A binder for this site on the glyoxalase/bleomycin resistance protein/dioxygenase from Mycobacteriaceae has to cover a largely nonpolar patch, rich in alanine and proline, while accommodating the charged side chains and exposed backbone around it.

Target sequence: MMTTTPAVSARAHHTGIVVDNLDAQTRWYKKAFGMTEESRHQPDRGVRTVLLATESGLRIELVECLGSHRLQQYDGPRAAAAAQGYHHWAVEVDDAATAFAALVHAGAGIGAPPSAGPRGSAFAYVLDPEGNPIELVQVSSRSAASLQ

Starting minibinder, 86 residues: MSEEEARRIIEEGIRQAKKFIWKVIDIVAEMPEDKKDELIEGYIKQLSELVPPEAHPLARRKVRENLKKVLKEVAEEHERRKRRRQ

In silico complex, binder last:
Amino acid sequence: MMTTTPAVSARAHHTGIVVDNLDAQTRWYKKAFGMTEESRHQPDRGVRTVLLATESGLRIELVECLGSHRLQQYDGPRAAAAAQGYHHWAVEVDDAATAFAALVHAGAGIGAPPSAGPRGSAFAYVLDPEGNPIELVQVSSRSAASLQ
Amino acid sequence: MSEEEARRIIEEGIRQAKKFIWKVIDIVAEMPEDKKDELIEGYIKQLSELVPPEAHPLARRKVRENLKKVLKEVAEEHERRKRRRQ
């Protein structure tokens, strides 16, 4: 009998972000990503949560907790990496340049403009209204990506 | 890193930035001026991370010169396309 720790079978569910203004952030993510509210809870006095999802199953949980504080300001991916811990949330998009331009036009902050990667891949960073970084990941072009 | 290598890296980065800006002409042409300025600053920061500090003034100058020019060109072409579609 193999004596290895069993691997847990898991699938992606959501990313959680603590926010200052739940209602404003909810409105922004709905508009920016076409999300709808999947559920809303108040698990404790002073804590409210909203789970937002796209039709494709991308999910974010927004958490508003009275007394919470922002610990740092995002100043680009390299500068923000000086603080250990979770760095960013990443989403796959069909075209990083188009998604970046559309989100910035819709009010997102600029984290890092699009950069090209190998075989037609690309990435960029935008900031949500509270300065939380979102990486936009374009995997390799459809024909080139199938070889990865 | 030599000065010539840094210059080449900056020039290639500017070419890639222009390529992206032209790709999204319809969106970028409609950006407010403060967002266009923010975009330029983003590219300056990005390219400065790829070269030594001695080349940072060059990166800033070249990016500003080139991207201000291309953003103007994009706005003009966008207006021409809108007139043809009317």

All structures and binding effects described here were predicted by computation, and none was measured. Each step made one substitution in the best binder so far, called the reference, and was judged against it.

The first step, Phe20Tyr, altered a ring in the binder's first helix that rested on target Ala97 and Pro114. Computed binding went down. Tyrosine kept the same partners, so the contacts did not explain the loss, although a hydroxyl may be costly to bury in nonpolar surroundings.

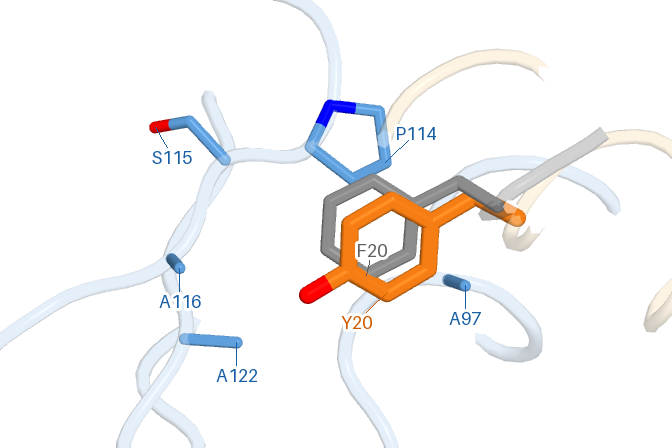
Phe20Tyr, with the old side chain in gray, the new one in orange and target residues, including Ala97 and Pro114, in blue. Only one of the repeated predictions is pictured each time, with dashes for its possible hydrogen bonds; some don't hold up in repeat predictions, and the text doesn't count them.

Ile25Arg replaced a first-helix residue that had no persistent contact with the target. The predicted effect was positive, and this design became the reference. Arginine also stayed out of the interface, but binder Lys23 now touched target Ala97, and binder Glu30 met target His105. The benefit was probably indirect, perhaps from a small adjustment of the helix.

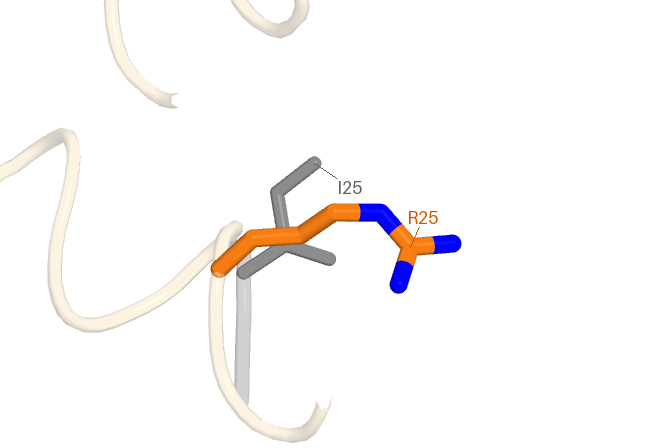
Ile25Arg, with no target residue near enough to be drawn.

Asp37Glu lengthened an acidic side chain in the second helix that lacked a regular target partner. It was predicted to be tolerated, and the reference was kept. Glutamate likewise found no partner, consistent with a conservative change outside the interface.

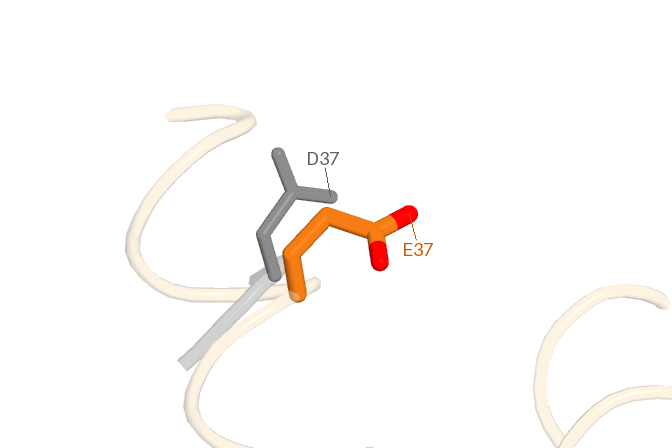
Asp37Glu, with no target residue within drawing range.

Next along that helix, Glu38Leu replaced a glutamate lying against target Ile110. The variant was predicted to bind worse. Leucine only grazed Ile110, and binder Glu30 lost contact with target His105. Extra hydrophobicity brought no better packing, and the lost charge may have mattered.

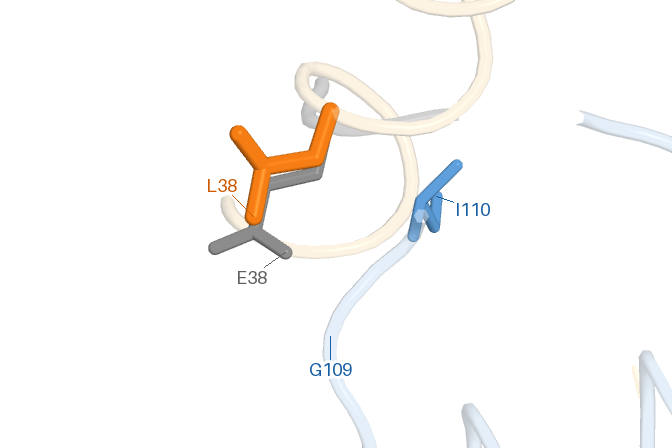
Glu38Leu beside target Gly109 and Ile110.

Val24Glu put a charge in the first helix where valine had touched target Ala97 and Ala101. Computed binding went up, and the substitution was carried forward. Glutamate kept both contacts and also packed against and hydrogen-bonded to target Thr98, while binder Lys23 traded its Ala97 contact for a hydrogen bond to the same threonine. These bonds apparently outweighed repulsion from nearby target Asp95.

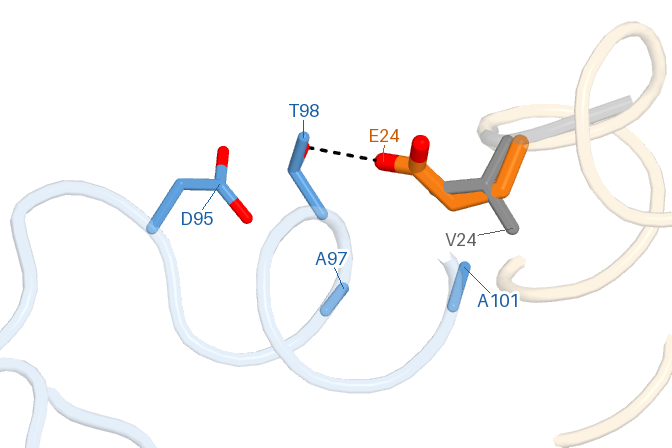
Val24Glu among target Asp95, Ala97, Thr98 and Ala101.

Gly42Ala added a methyl group in the second helix, where glycine had scarcely reached target Pro113. It was predicted to stabilize the complex and joined Arg25 and Glu24 in the reference. Alanine nestled against target Ile110 and Pro113, and binder Lys45 gained a hydrogen bond to the backbone of target Asp75. The methyl probably filled a small gap, and alanine also favors a helix more than glycine does.

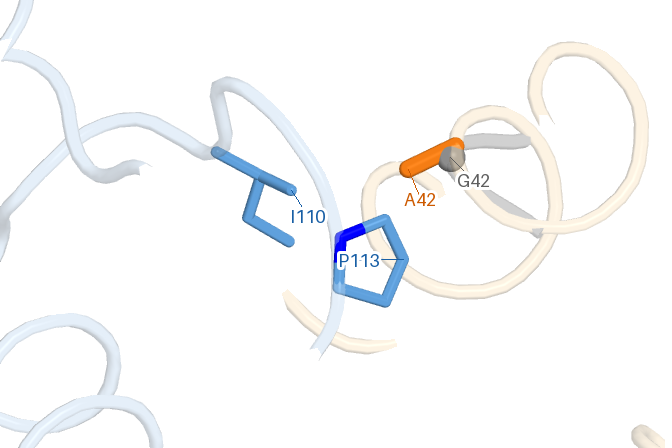
Gly42Ala with target Ile110 and Pro113.

Ala42Leu enlarged that same side chain, which now sat against target Ile110 and Pro113. Computed binding fell sharply, so alanine was retained. No reliable bound arrangement emerged, leaving the new contacts unknown, but the space likely had room for little more than a methyl group.

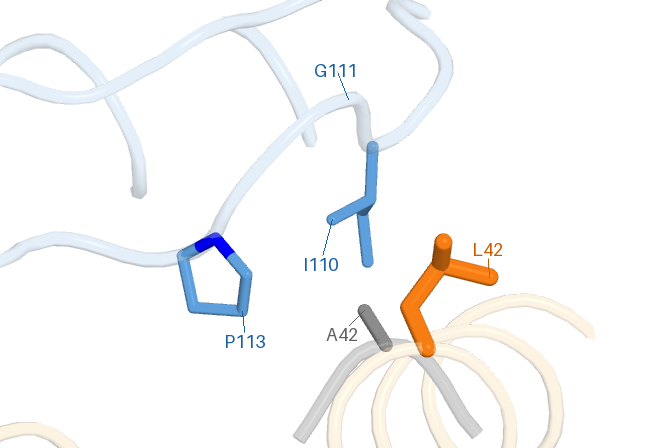
Ala42Leu with target Ile110, Gly111 and Pro113.

Lys35Gln changed a second-helix lysine that lay against target Val104 and Gly107 and hydrogen-bonded to the backbone of Gly107 and Ala108. The predicted effect was neutral, and lysine stayed. Glutamine made only glancing contact with target Val104, Ala108 and Ile110. Either the lysine's bonds contributed little, or shifts elsewhere, such as binder Leu39 reaching target Pro113, compensated.

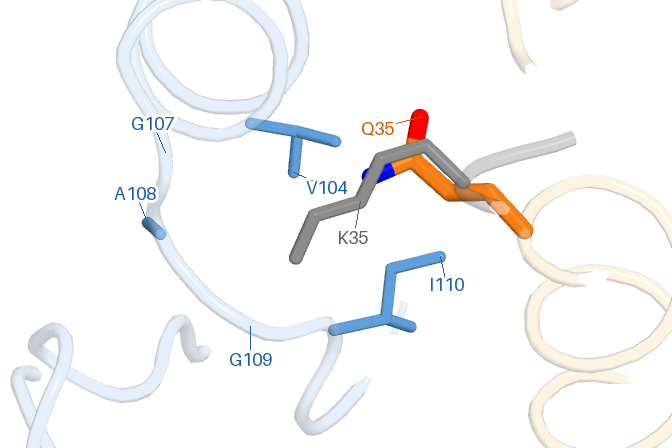
Lys35Gln near target Val104 and the stretch from Gly107 to Ile110.

In the loop between these binder helices, Met31Ile replaced a residue touching target Ala101, Val104 and His105. Computed binding held about level, and the reference stood. Isoleucine gave up Ala101 but kept Val104 and His105, which seemed sufficient.

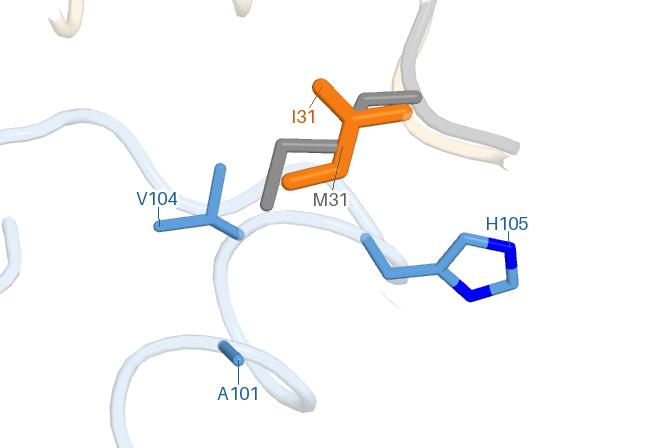
Met31Ile facing target Ala101, Val104 and His105.

Lys35Trp put a large ring in place of the lysine that contacted target Val104, Gly107 and Ala108. The variant was predicted to bind about as well and was not adopted. Tryptophan leaned on target Val104 and Ile110 without the backbone hydrogen bonds. Together with the glutamine result, this suggested that those bonds were dispensable.

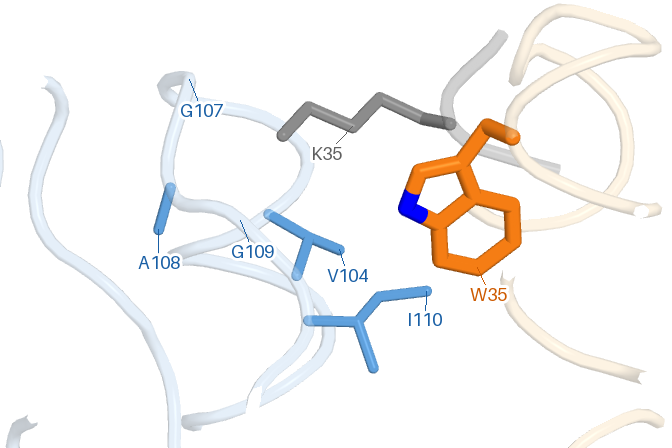
Lys35Trp alongside target Val104, Gly107, Ala108, Gly109 and Ile110.

Phe20Leu removed the binder ring that by now spanned target Ala97, Phe100, Ala101 and Pro114. The predicted effect was negative. Leucine reached only Ala97 and Pro114. As tyrosine had also fared worse, the site appeared to prefer a broad ring with no polar group.

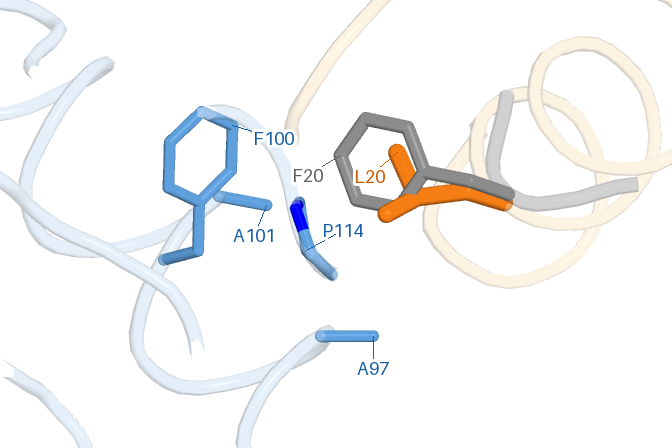
Phe20Leu with target Ala97, Phe100, Ala101 and Pro114.

Glu30Arg reversed a charge at the end of the first helix, where glutamate rested on target His105. Computed binding was essentially unchanged, so glutamate remained. Arginine kept the contact and added a hydrogen bond to His105, whose value may have been offset by competition from water.

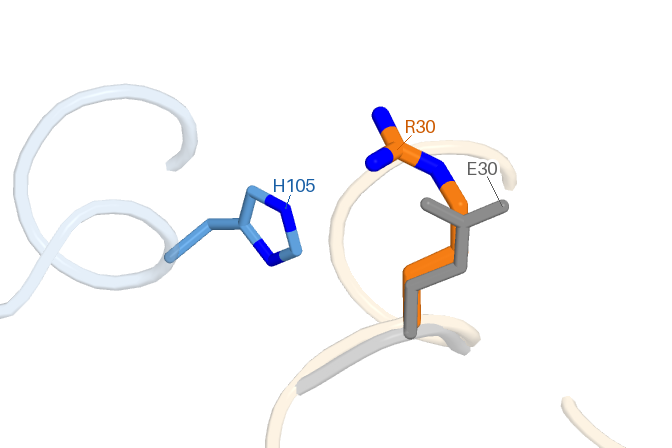
Glu30Arg next to target His105.

Met31Tyr introduced a ring at the loop position that covered target Ala101, Val104 and His105. It was predicted to be tolerated but was not carried forward. Tyrosine preserved these contacts and hydrogen-bonded to the Ala101 backbone, and binder Glu30 bonded to His105. Binder Lys35, however, lost its hold on target Gly107, so gains and losses may have cancelled.

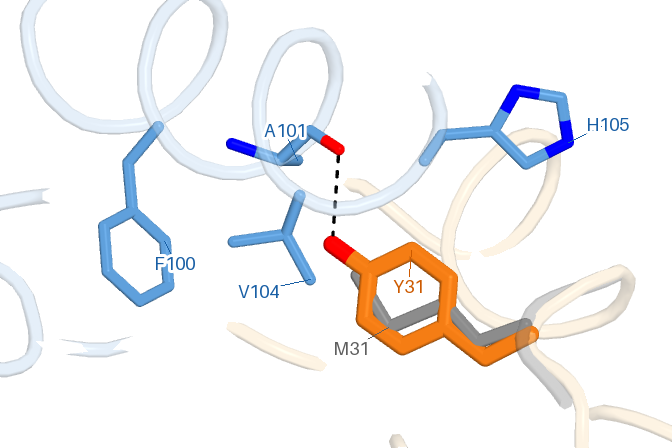
Met31Tyr with target Phe100, Ala101, Val104 and His105.

Glu38Asp shortened a side chain that, in the current reference, both touched target Ile110 and hydrogen-bonded to its backbone. Predicted binding stayed about the same, leaving the reference in place. Aspartate hardly reached Ile110. Leucine had similarly lost contact in an earlier reference but fared worse, suggesting that acidic or polar character mattered more here than the contact itself.

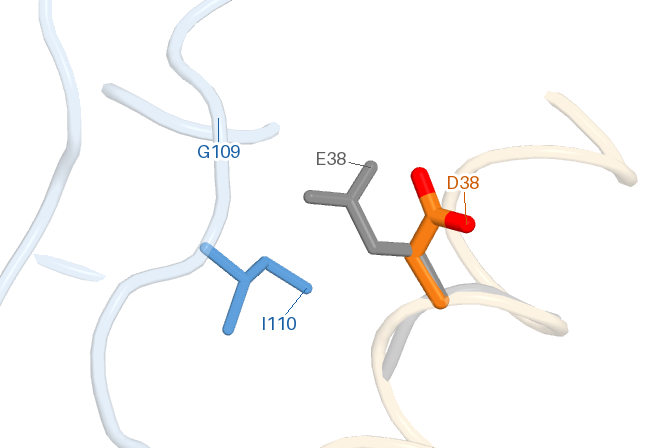
Glu38Asp beside target Gly109 and Ile110.

Lys23Ile replaced a first-helix lysine that formed a salt bridge with target Asp95 and a hydrogen bond with target Thr98. It was predicted to be severely damaging. Isoleucine made neither interaction and merely brushed target Ser146, while binder Ile27, Lys35 and Ala42 also lost contacts. The positive charge probably anchored this edge of the interface, and may have eased the repulsion between binder Glu24 and target Asp95.

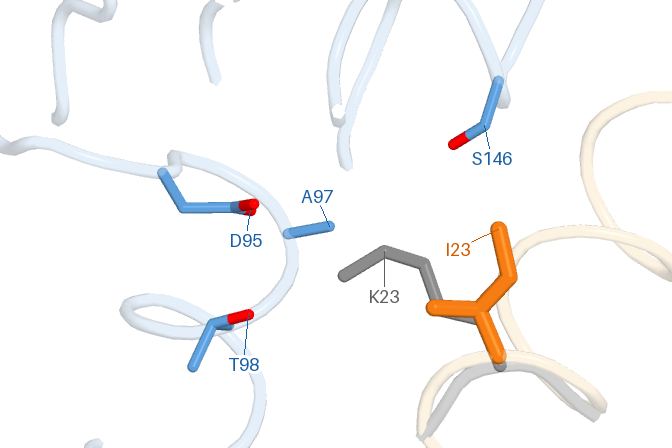
Lys23Ile with target Asp95, Ala97, Thr98 and Ser146.

Tyr43Leu exchanged a second-helix ring lying on target Pro113 for a branched aliphatic group. The variant was predicted to bind far worse. Leucine still touched Pro113, but binder Ile27 lost target Ala102, and binder Met31 lost target Ala101 and His105, as other contacts formed elsewhere. The tyrosine may therefore have helped to seat the whole binder, besides offering the aromatic face that proline often favors.

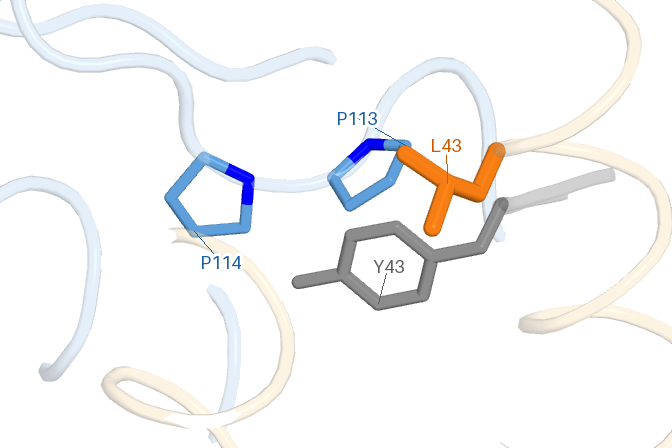
Tyr43Leu near target Pro113 and Pro114.

Tyr43Gly removed the same side chain from target Pro113 altogether. This was predicted to destabilize the complex greatly. Glycine made only marginal contact with the proline, and binder Ile27 and Met31 suffered the same losses as with leucine. The shared pattern pointed to the missing tyrosine as the likely cause, although glycine may also have loosened the helix.

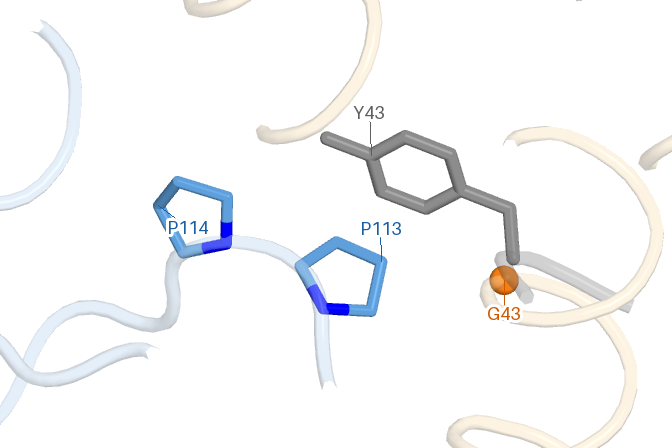
Tyr43Gly near target Pro113 and Pro114.

Met31Leu placed a branched side chain of similar size in the binder loop, where methionine lay against target Ala101, Val104 and His105. The predicted effect was neutral, and the reference kept its methionine. Like isoleucine, leucine touched Val104 and His105 but not Ala101. All the replacements tried here preserved those two contacts, suggesting that the position could accept largely nonpolar side chains of various shapes.

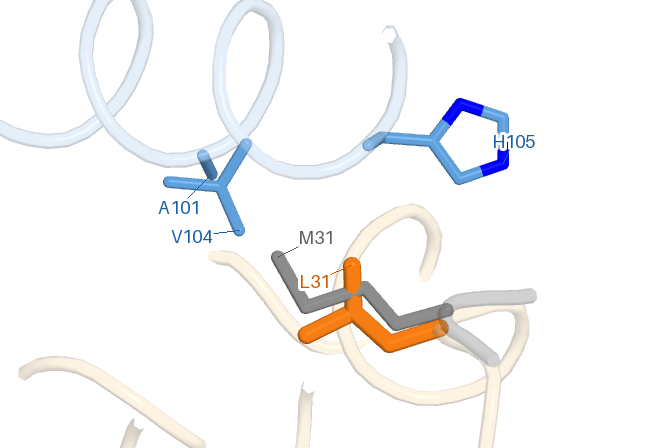
Met31Leu with target Ala101, Val104 and His105.

The best design overall carried Val24Glu/Ile25Arg/Gly42Ala. It was predicted to bind far better than the starting minibinder, and its interface was modelled with confidence.

Final sequence: MSEEEARRIIEEGIRQAKKFIWKERDIVAEMPEDKKDELIEAYIKQLSELVPPEAHPLARRKVRENLKKVLKEVAEEHERRKRRRQ

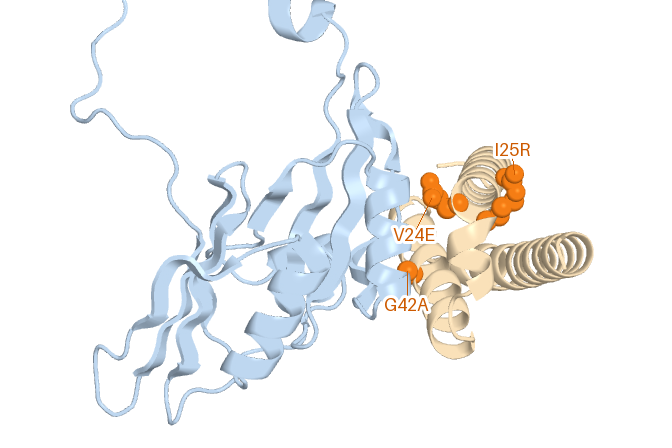
The final complex, with the target in pale blue, the binder in pale orange and the Val24Glu/Ile25Arg/Gly42Ala side chains as orange spheres.

The predictions favored a closely fitted nonpolar center: binder Phe20 over target Ala97, Phe100, Ala101 and Pro114, binder Tyr43 on target Pro113, and a small alanine at position 42 against target Ile110 and Pro113. At the polar edge, they favored binder Lys23 paired with target Asp95, with both Lys23 and Glu24 hydrogen-bonded to target Thr98. Arginine was preferred to isoleucine at binder position 25, apparently indirectly, and either acidic residue served at 38. Binder positions 30, 31, 35 and 37 accepted every replacement tried, while Ile27, Leu39, Lys45, Gln46 and Glu49 contacted the target but were never varied. The models argued most strongly against losing the charge at 23, removing the ring at 43 or crowding position 42, and also against tyrosine or leucine at 20 and leucine at 38.